The target, a cyclase from Actinomycetota (possibly a single domain): MAFILGIFDTKDYETWKQMFDSDPAGRKEAATRHRVFRGVDNPNEVFVSVEFPSVEAAETFRERLLASGALANVTVEKEPTLAELVDETSY

The starting antibody Fv: VH: EVQLEESGGGLVTPGGSLRLSCAASGYSLRNAFLSWVRQTPEKRLEWVAFIIRRGSFTSYPDTVKGRFTISRDDAKNTLYLQMSSLQSEDTAMYYCTRVYNGGMDYWGRGTTLTVSS VL: QAVVTQESALTTSPGETVTLTCRSSTGAVTIVYYANWVQEKPDHLFTGLIGATSNRAAGVPVRFSGSLIGGKAALTITGAQTEDEAIYFCALSSKFLTVFGGGTKLTVL

The site spanned target Thr15 to Ala25 and Thr60 to Ala70. The heavy chain (HC) gathered around a helix bearing Thr60, Glu63, Arg64 and Ala67, while the light chain (LC) reached across both stretches. Numbering is sequential along each chain, and residues without an HC or LC label belong to the target. All structures and binding effects here were inferred by computation, not measured.

## Variant 1

HC R53N with LC I31Y was computed to be strongly unfavorable against the starting baseline. HC Arg53 had formed a salt bridge with Glu63, and LC Ile31 had rested against Thr15, Gln18 and Met19. The variant could not be placed reliably. Lost charge pairing or the bulkier ring may have been responsible.

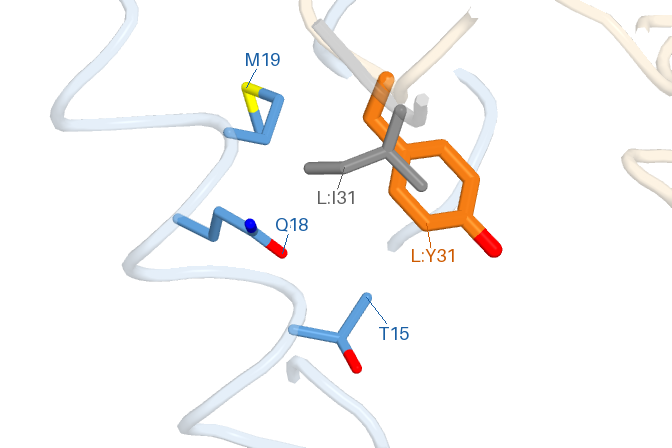
LC I31Y overlaid on the earlier pose, with the old side chain gray, the new one orange, and target Thr15, Gln18 and Met19 blue. In every panel, a dashed line is a polar contact in that particular model; a bond that most other predictions lack is treated as absent in the text.

## Variant 2

HC R53P/F57N/N101L with LC Y34N left predicted binding about level, and the baseline stayed. In a different pose, HC positions 53 and 57 released Glu63 and Arg64, and LC Asn34 only grazed Pro24. HC Leu101, replacing an asparagine that had brushed Gly69, packed against Met19, Pro24 and Ala70 and shared a backbone hydrogen bond with Ser68, perhaps offsetting those losses.

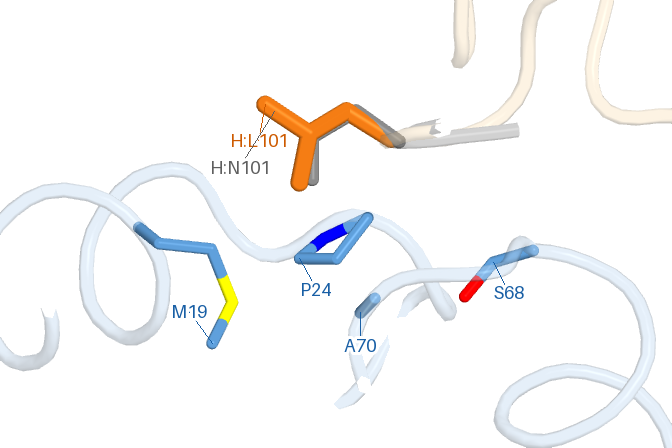
HC N101L near Met19, Pro24, Ser68 and Ala70, with the old binder overlaid on the new pose.

## Variant 3

With LC Y34V, the modelled interaction got stronger, and this became the baseline. The tyrosine had lain against Pro24 and Ala70, whereas valine only skimmed Ser68. Meanwhile, LC Lys95 gained a hydrogen bond to the Ser22 backbone. Removing the ring may have let the light-chain loops settle more comfortably.

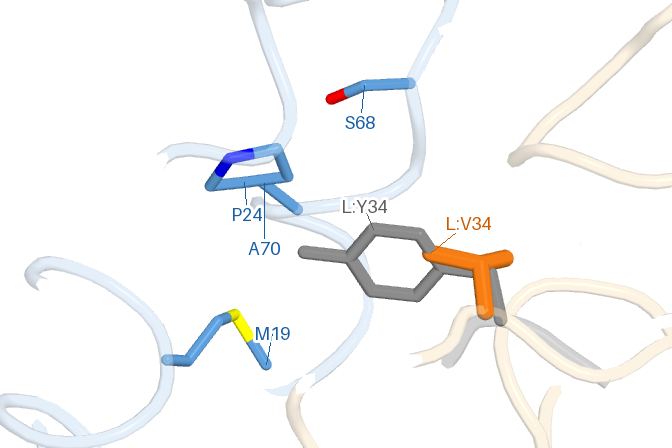
LC Y34V beside Met19, Pro24, Ser68 and Ala70.

## Variant 4

HC F33K/I52D/R53Y/F57E gave a far poorer predicted binder. The original residues had together covered Glu63, Arg64, Leu66 and Ala67, and no dependable pose emerged without them. Putting charges at three hydrophobic positions while removing the salt bridge probably suited this helix badly.

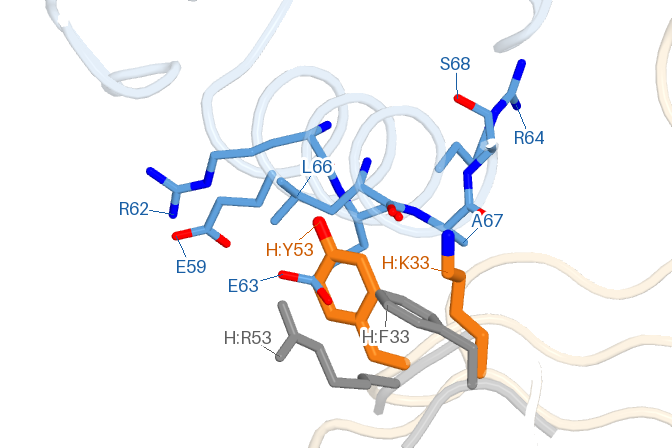
HC F33K/R53Y overlaid on the earlier pose, near Glu63, Arg64, Leu66 and Ala67.

## Variant 5

LC I31V/K95Q was computed to be favorable and was carried forward. LC Val31 kept the isoleucine's contacts with Thr15, Gln18 and Met19. LC Gln95 retained the hydrogen bond to the Ser22 backbone, added one to the Asp23 backbone and packed against Pro24. A neutral amide plausibly fitted this loop well, though the two mutations were not separated here.

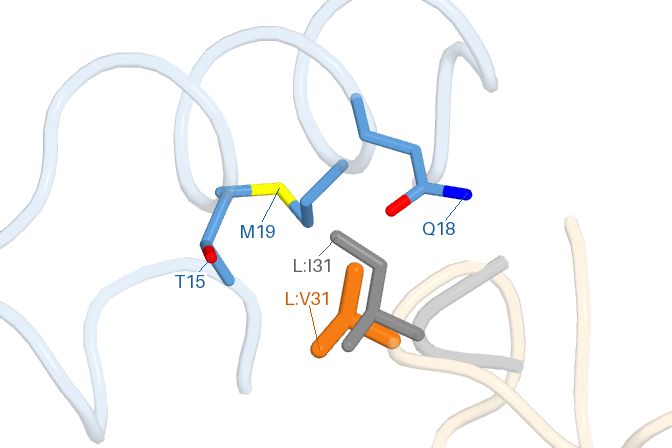
LC I31V beside Thr15, Gln18 and Met19.

## Variant 6

LC V32H was computed to be roughly neutral and was not kept. Histidine leaned on Ser22 as valine had. LC Val31 lost its Thr15 contact and LC Gln95 its bond to Ser22, suggesting that neither interaction was decisive.

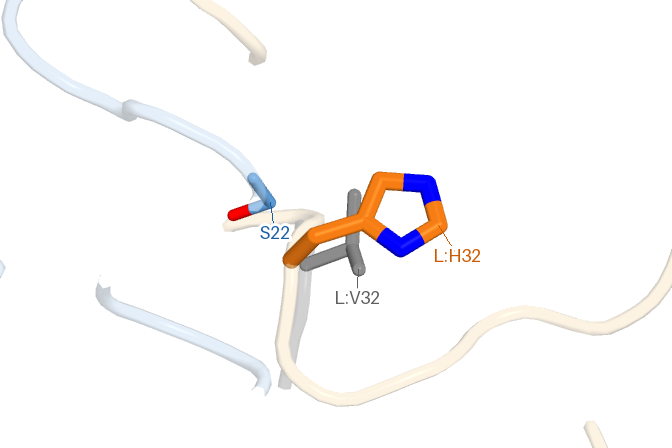
LC V32H next to Ser22.

## Variant 7

Under HC F50L/S56P/G102S with LC S54N, the modelled interaction got much weaker. HC Phe50 had packed against Ala67 and HC Ser56 had hydrogen-bonded to Thr60, while HC Gly102 and LC Ser54 made only glancing contacts. Proline lacks serine's hydroxyl and constrains the backbone, a possible cause, but the new pose was too uncertain to tell.

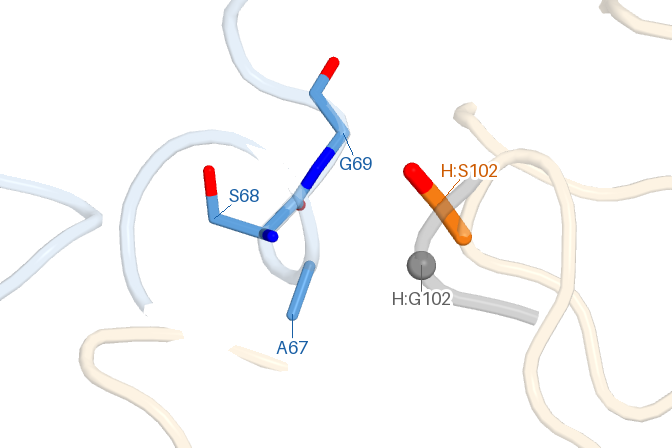
HC G102S overlaid on the earlier pose, by Ala67, Ser68 and Gly69.

## Variant 8

The variant carrying HC V99I/G102H and LC V31E/N55L was expected to be a weaker binder. HC His102 gained hydrogen bonds to the Leu66 and Gly69 backbones. However, LC Glu31 gave up valine's packing, LC Gln95 left Pro24, and faint contacts at HC 99 and LC 55 disappeared. A charge beside Met19 may have helped outweigh the new bonds.

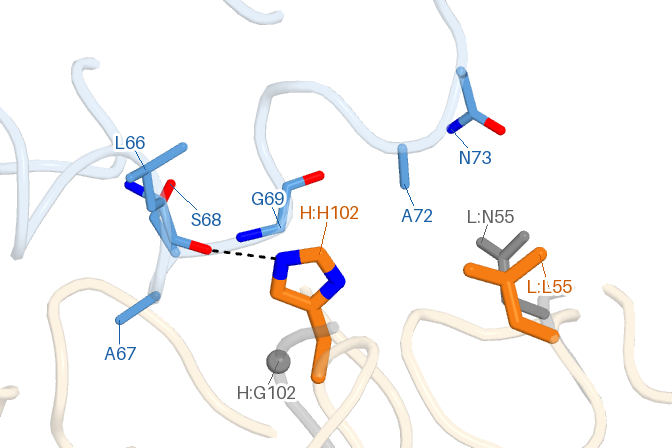
HC G102H and LC N55L with Leu66 to Gly69, Ala72 and Asn73.

## Variant 9

HC F33G/F50L/R53L with LC F96Y was computed to be highly unfavorable, and no trustworthy pose resulted. All three phenylalanines had touched Ala67, with LC Phe96 also meeting Ala25, Arg64 and Ser68. Disturbing this aromatic cluster and removing the Glu63 salt bridge could both have contributed.

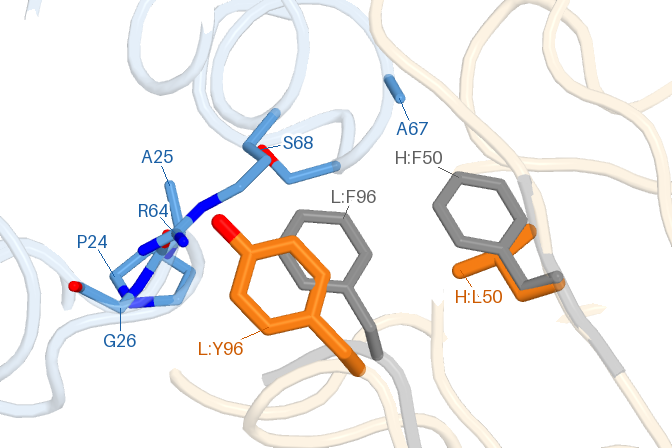
LC F96Y and HC F50L overlaid on the earlier pose, around Ala25, Arg64, Ala67 and Ser68.

## Variant 10

Combining HC F50H/S56A/F57G with LC N55L produced a much poorer predicted binder of uncertain placement. The three HC residues had engaged Ala67, Thr60 and Arg64 respectively, while LC Asn55 had only brushed Ala72 and Asn73. Losing a hydroxyl and nonpolar surface may have loosened the hold on the helix.

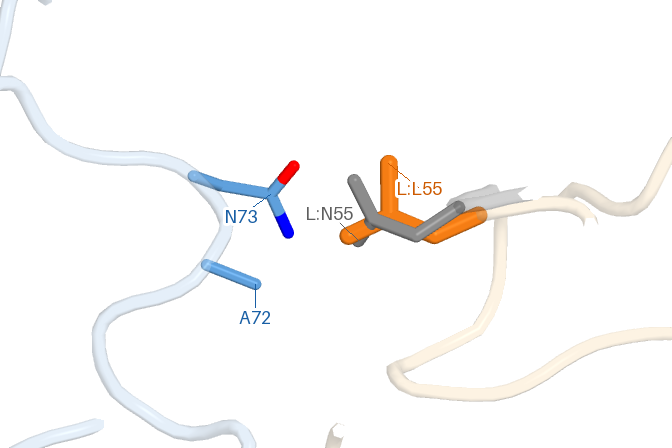
LC N55L near Ala72 and Asn73.

## Variant 11

HC G102A with LC V32G/S93T/S94N was expected to give a stronger binder and became the baseline. Where glycine had made only light contact, HC Ala102 formed a backbone-to-backbone hydrogen bond with Ala67. LC Gly32 hardly reached Ser22, and LC 93 and 94 still lacked persistent contacts. HC Phe50 lost its packing with Ala67, LC Val31 its contact with Thr15, and LC Gln95 its bond to Ser22. Alanine may have steadied its loop, but its effect was not isolated.

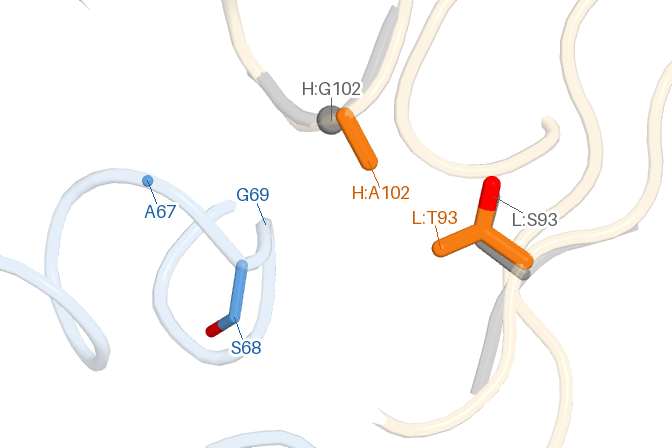
HC G102A and LC S93T, shown with Ala67, Ser68 and Gly69.

## Variant 12

HC F57Y with LC V31R made the modelled interaction far weaker. HC Phe57 had rested on Arg64, and LC Val31 had packed against Gln18 and Met19 while its backbone bonded to Ser22. No reliable pose was found. A long, charged arginine may have fitted poorly there, although the added tyrosine hydroxyl could also have mattered.

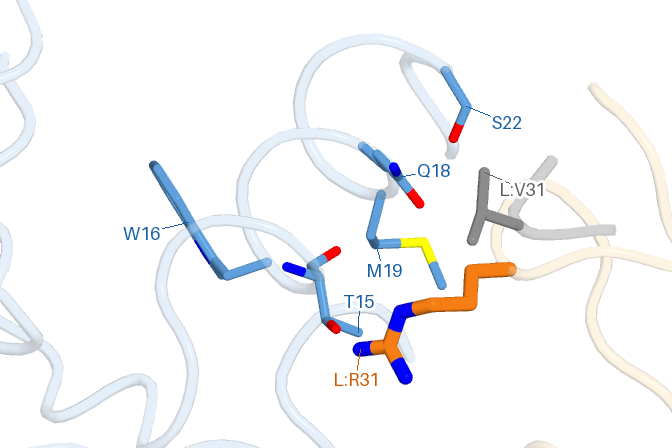
LC V31R overlaid on the earlier pose, near Thr15, Trp16, Gln18, Met19 and Ser22.

## Variant 13

HC I52M/S56V/F57L with LC G32S was computed to be markedly unfavorable. The new HC side chains still met the helix, but HC Val56 lacked the Thr60 hydrogen bond, and HC positions 33, 52 and 53 stopped packing against Glu63. The bond between HC Ala102 and Ala67 also vanished. LC Ser32 stayed marginal, and new bonds from LC Ala52 and LC Ser54 to Asn73 apparently could not compensate.

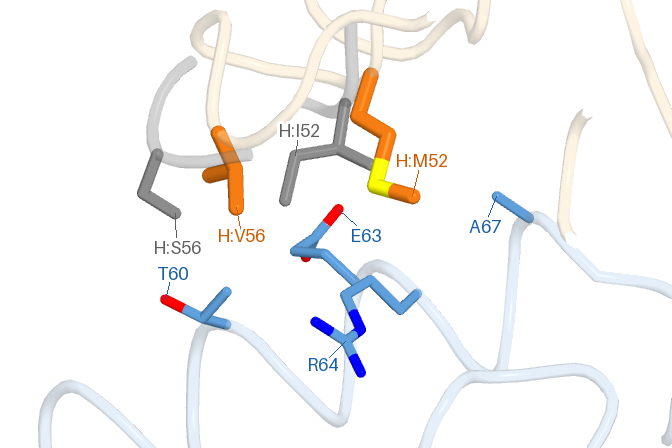
HC I52M/S56V beside Thr60, Glu63, Arg64 and Ala67.

## Variant 14

After HC R54S with LC T98Y, predicted binding was essentially unchanged, so the baseline stood. Neither original residue had a persistent target contact, and of the replacements only HC Ser54 grazed Glu63. Hydrogen bonds appeared elsewhere, to Glu63, Ser22 and Pro24, and the contacts did not explain why these brought no gain.

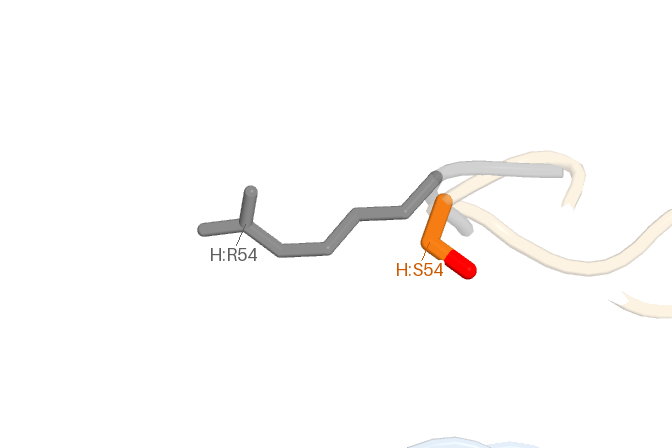
HC R54S, with no target residue close enough to be drawn.

## Variant 15

LC V31I, a return to the starting residue, gave a comparable predicted binder and was not adopted. Isoleucine packed against Gln18 and Met19 like valine, without the backbone bond to Ser22. This suggested that LC K95Q had driven the gain in variant 5, although the surrounding sequence had since changed.

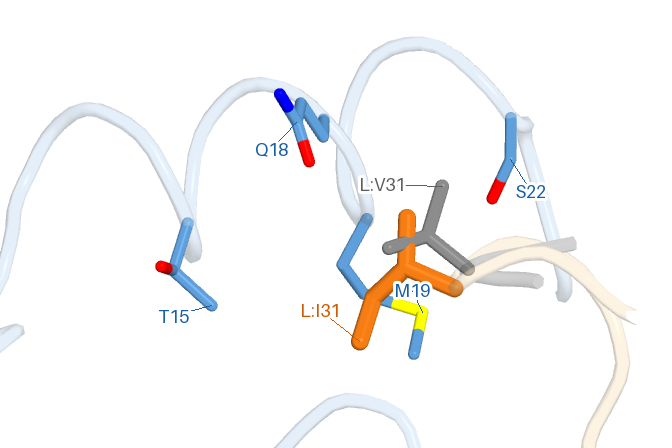
LC V31I beside Thr15, Gln18, Met19 and Ser22.

## Variant 16

With HC F33L/V99T and LC G32L/N55I, the antibody was expected to be a far weaker binder, and its pose was unresolved. HC Phe33 had covered Glu63, Leu66 and Ala67, whereas the other three residues had scarcely met the target. Loss of the ring was a plausible cause, as was crowding at LC 32.

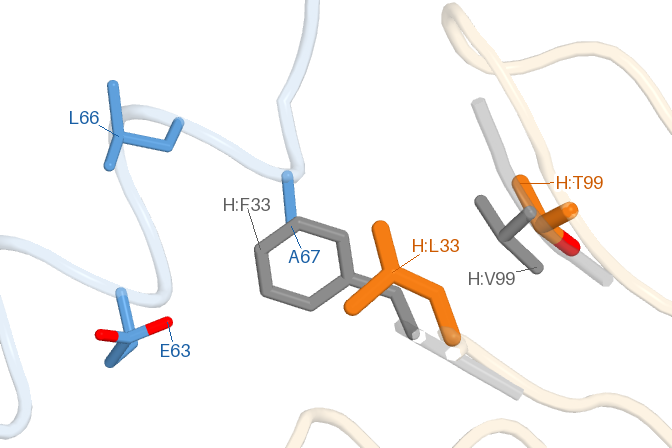
HC F33L/V99T near Glu63, Leu66 and Ala67.

## The resulting design

Variant 11 was the best overall and a far better predicted binder than the start, with a confidently modelled interface. It carried HC G102A and LC I31V/V32G/Y34V/S93T/S94N/K95Q.

Its sequence: VH: EVQLEESGGGLVTPGGSLRLSCAASGYSLRNAFLSWVRQTPEKRLEWVAFIIRRGSFTSYPDTVKGRFTISRDDAKNTLYLQMSSLQSEDTAMYYCTRVYNAGMDYWGRGTTLTVSS VL: QAVVTQESALTTSPGETVTLTCRSSTGAVTVGYVANWVQEKPDHLFTGLIGATSNRAAGVPVRFSGSLIGGKAALTITGAQTEDEAIYFCALTNQFLTVFGGGTKLTVL

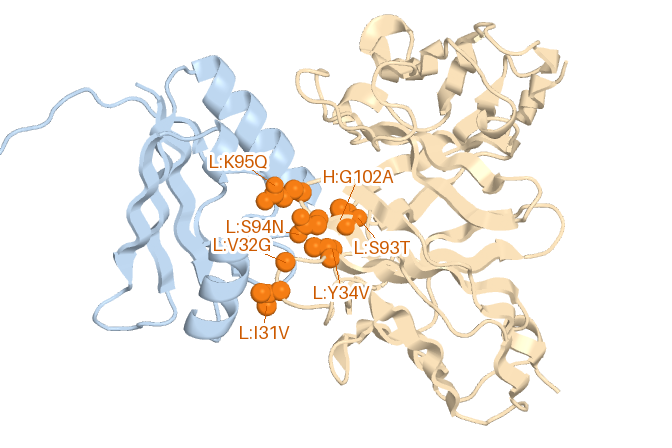
The whole final complex, with the target pale blue, the binder pale orange and side chains that differ from the start as orange spheres.

The predictions favored a hydrophobic, largely aromatic surface against the Thr60 to Ser68 helix, supplied by HC Phe33, HC Ile52, HC Phe57 and LC Phe96. Alongside it, they favored a positive charge at HC 53 for Glu63 and a small hydroxyl-bearing residue at HC 56 for Thr60. These positions were only mutated in combinations, so their individual needs remained inferences.

Elsewhere, the favored design had a neutral amide at LC 95 for the Asp23 backbone and Pro24, and alanine at HC 102 with its backbone bonded to Ala67. Valine was preferred over tyrosine at LC 34, and either valine or isoleucine suited LC 31 against Gln18 and Met19.

The predictions argued against combinations placing charged or aromatic residues at LC 31, and against replacing several helix-facing residues at once, which broke even only in a variant with a different pose. Extra hydrogen bonds did not by themselves ensure stronger predicted binding, especially when existing packing was lost.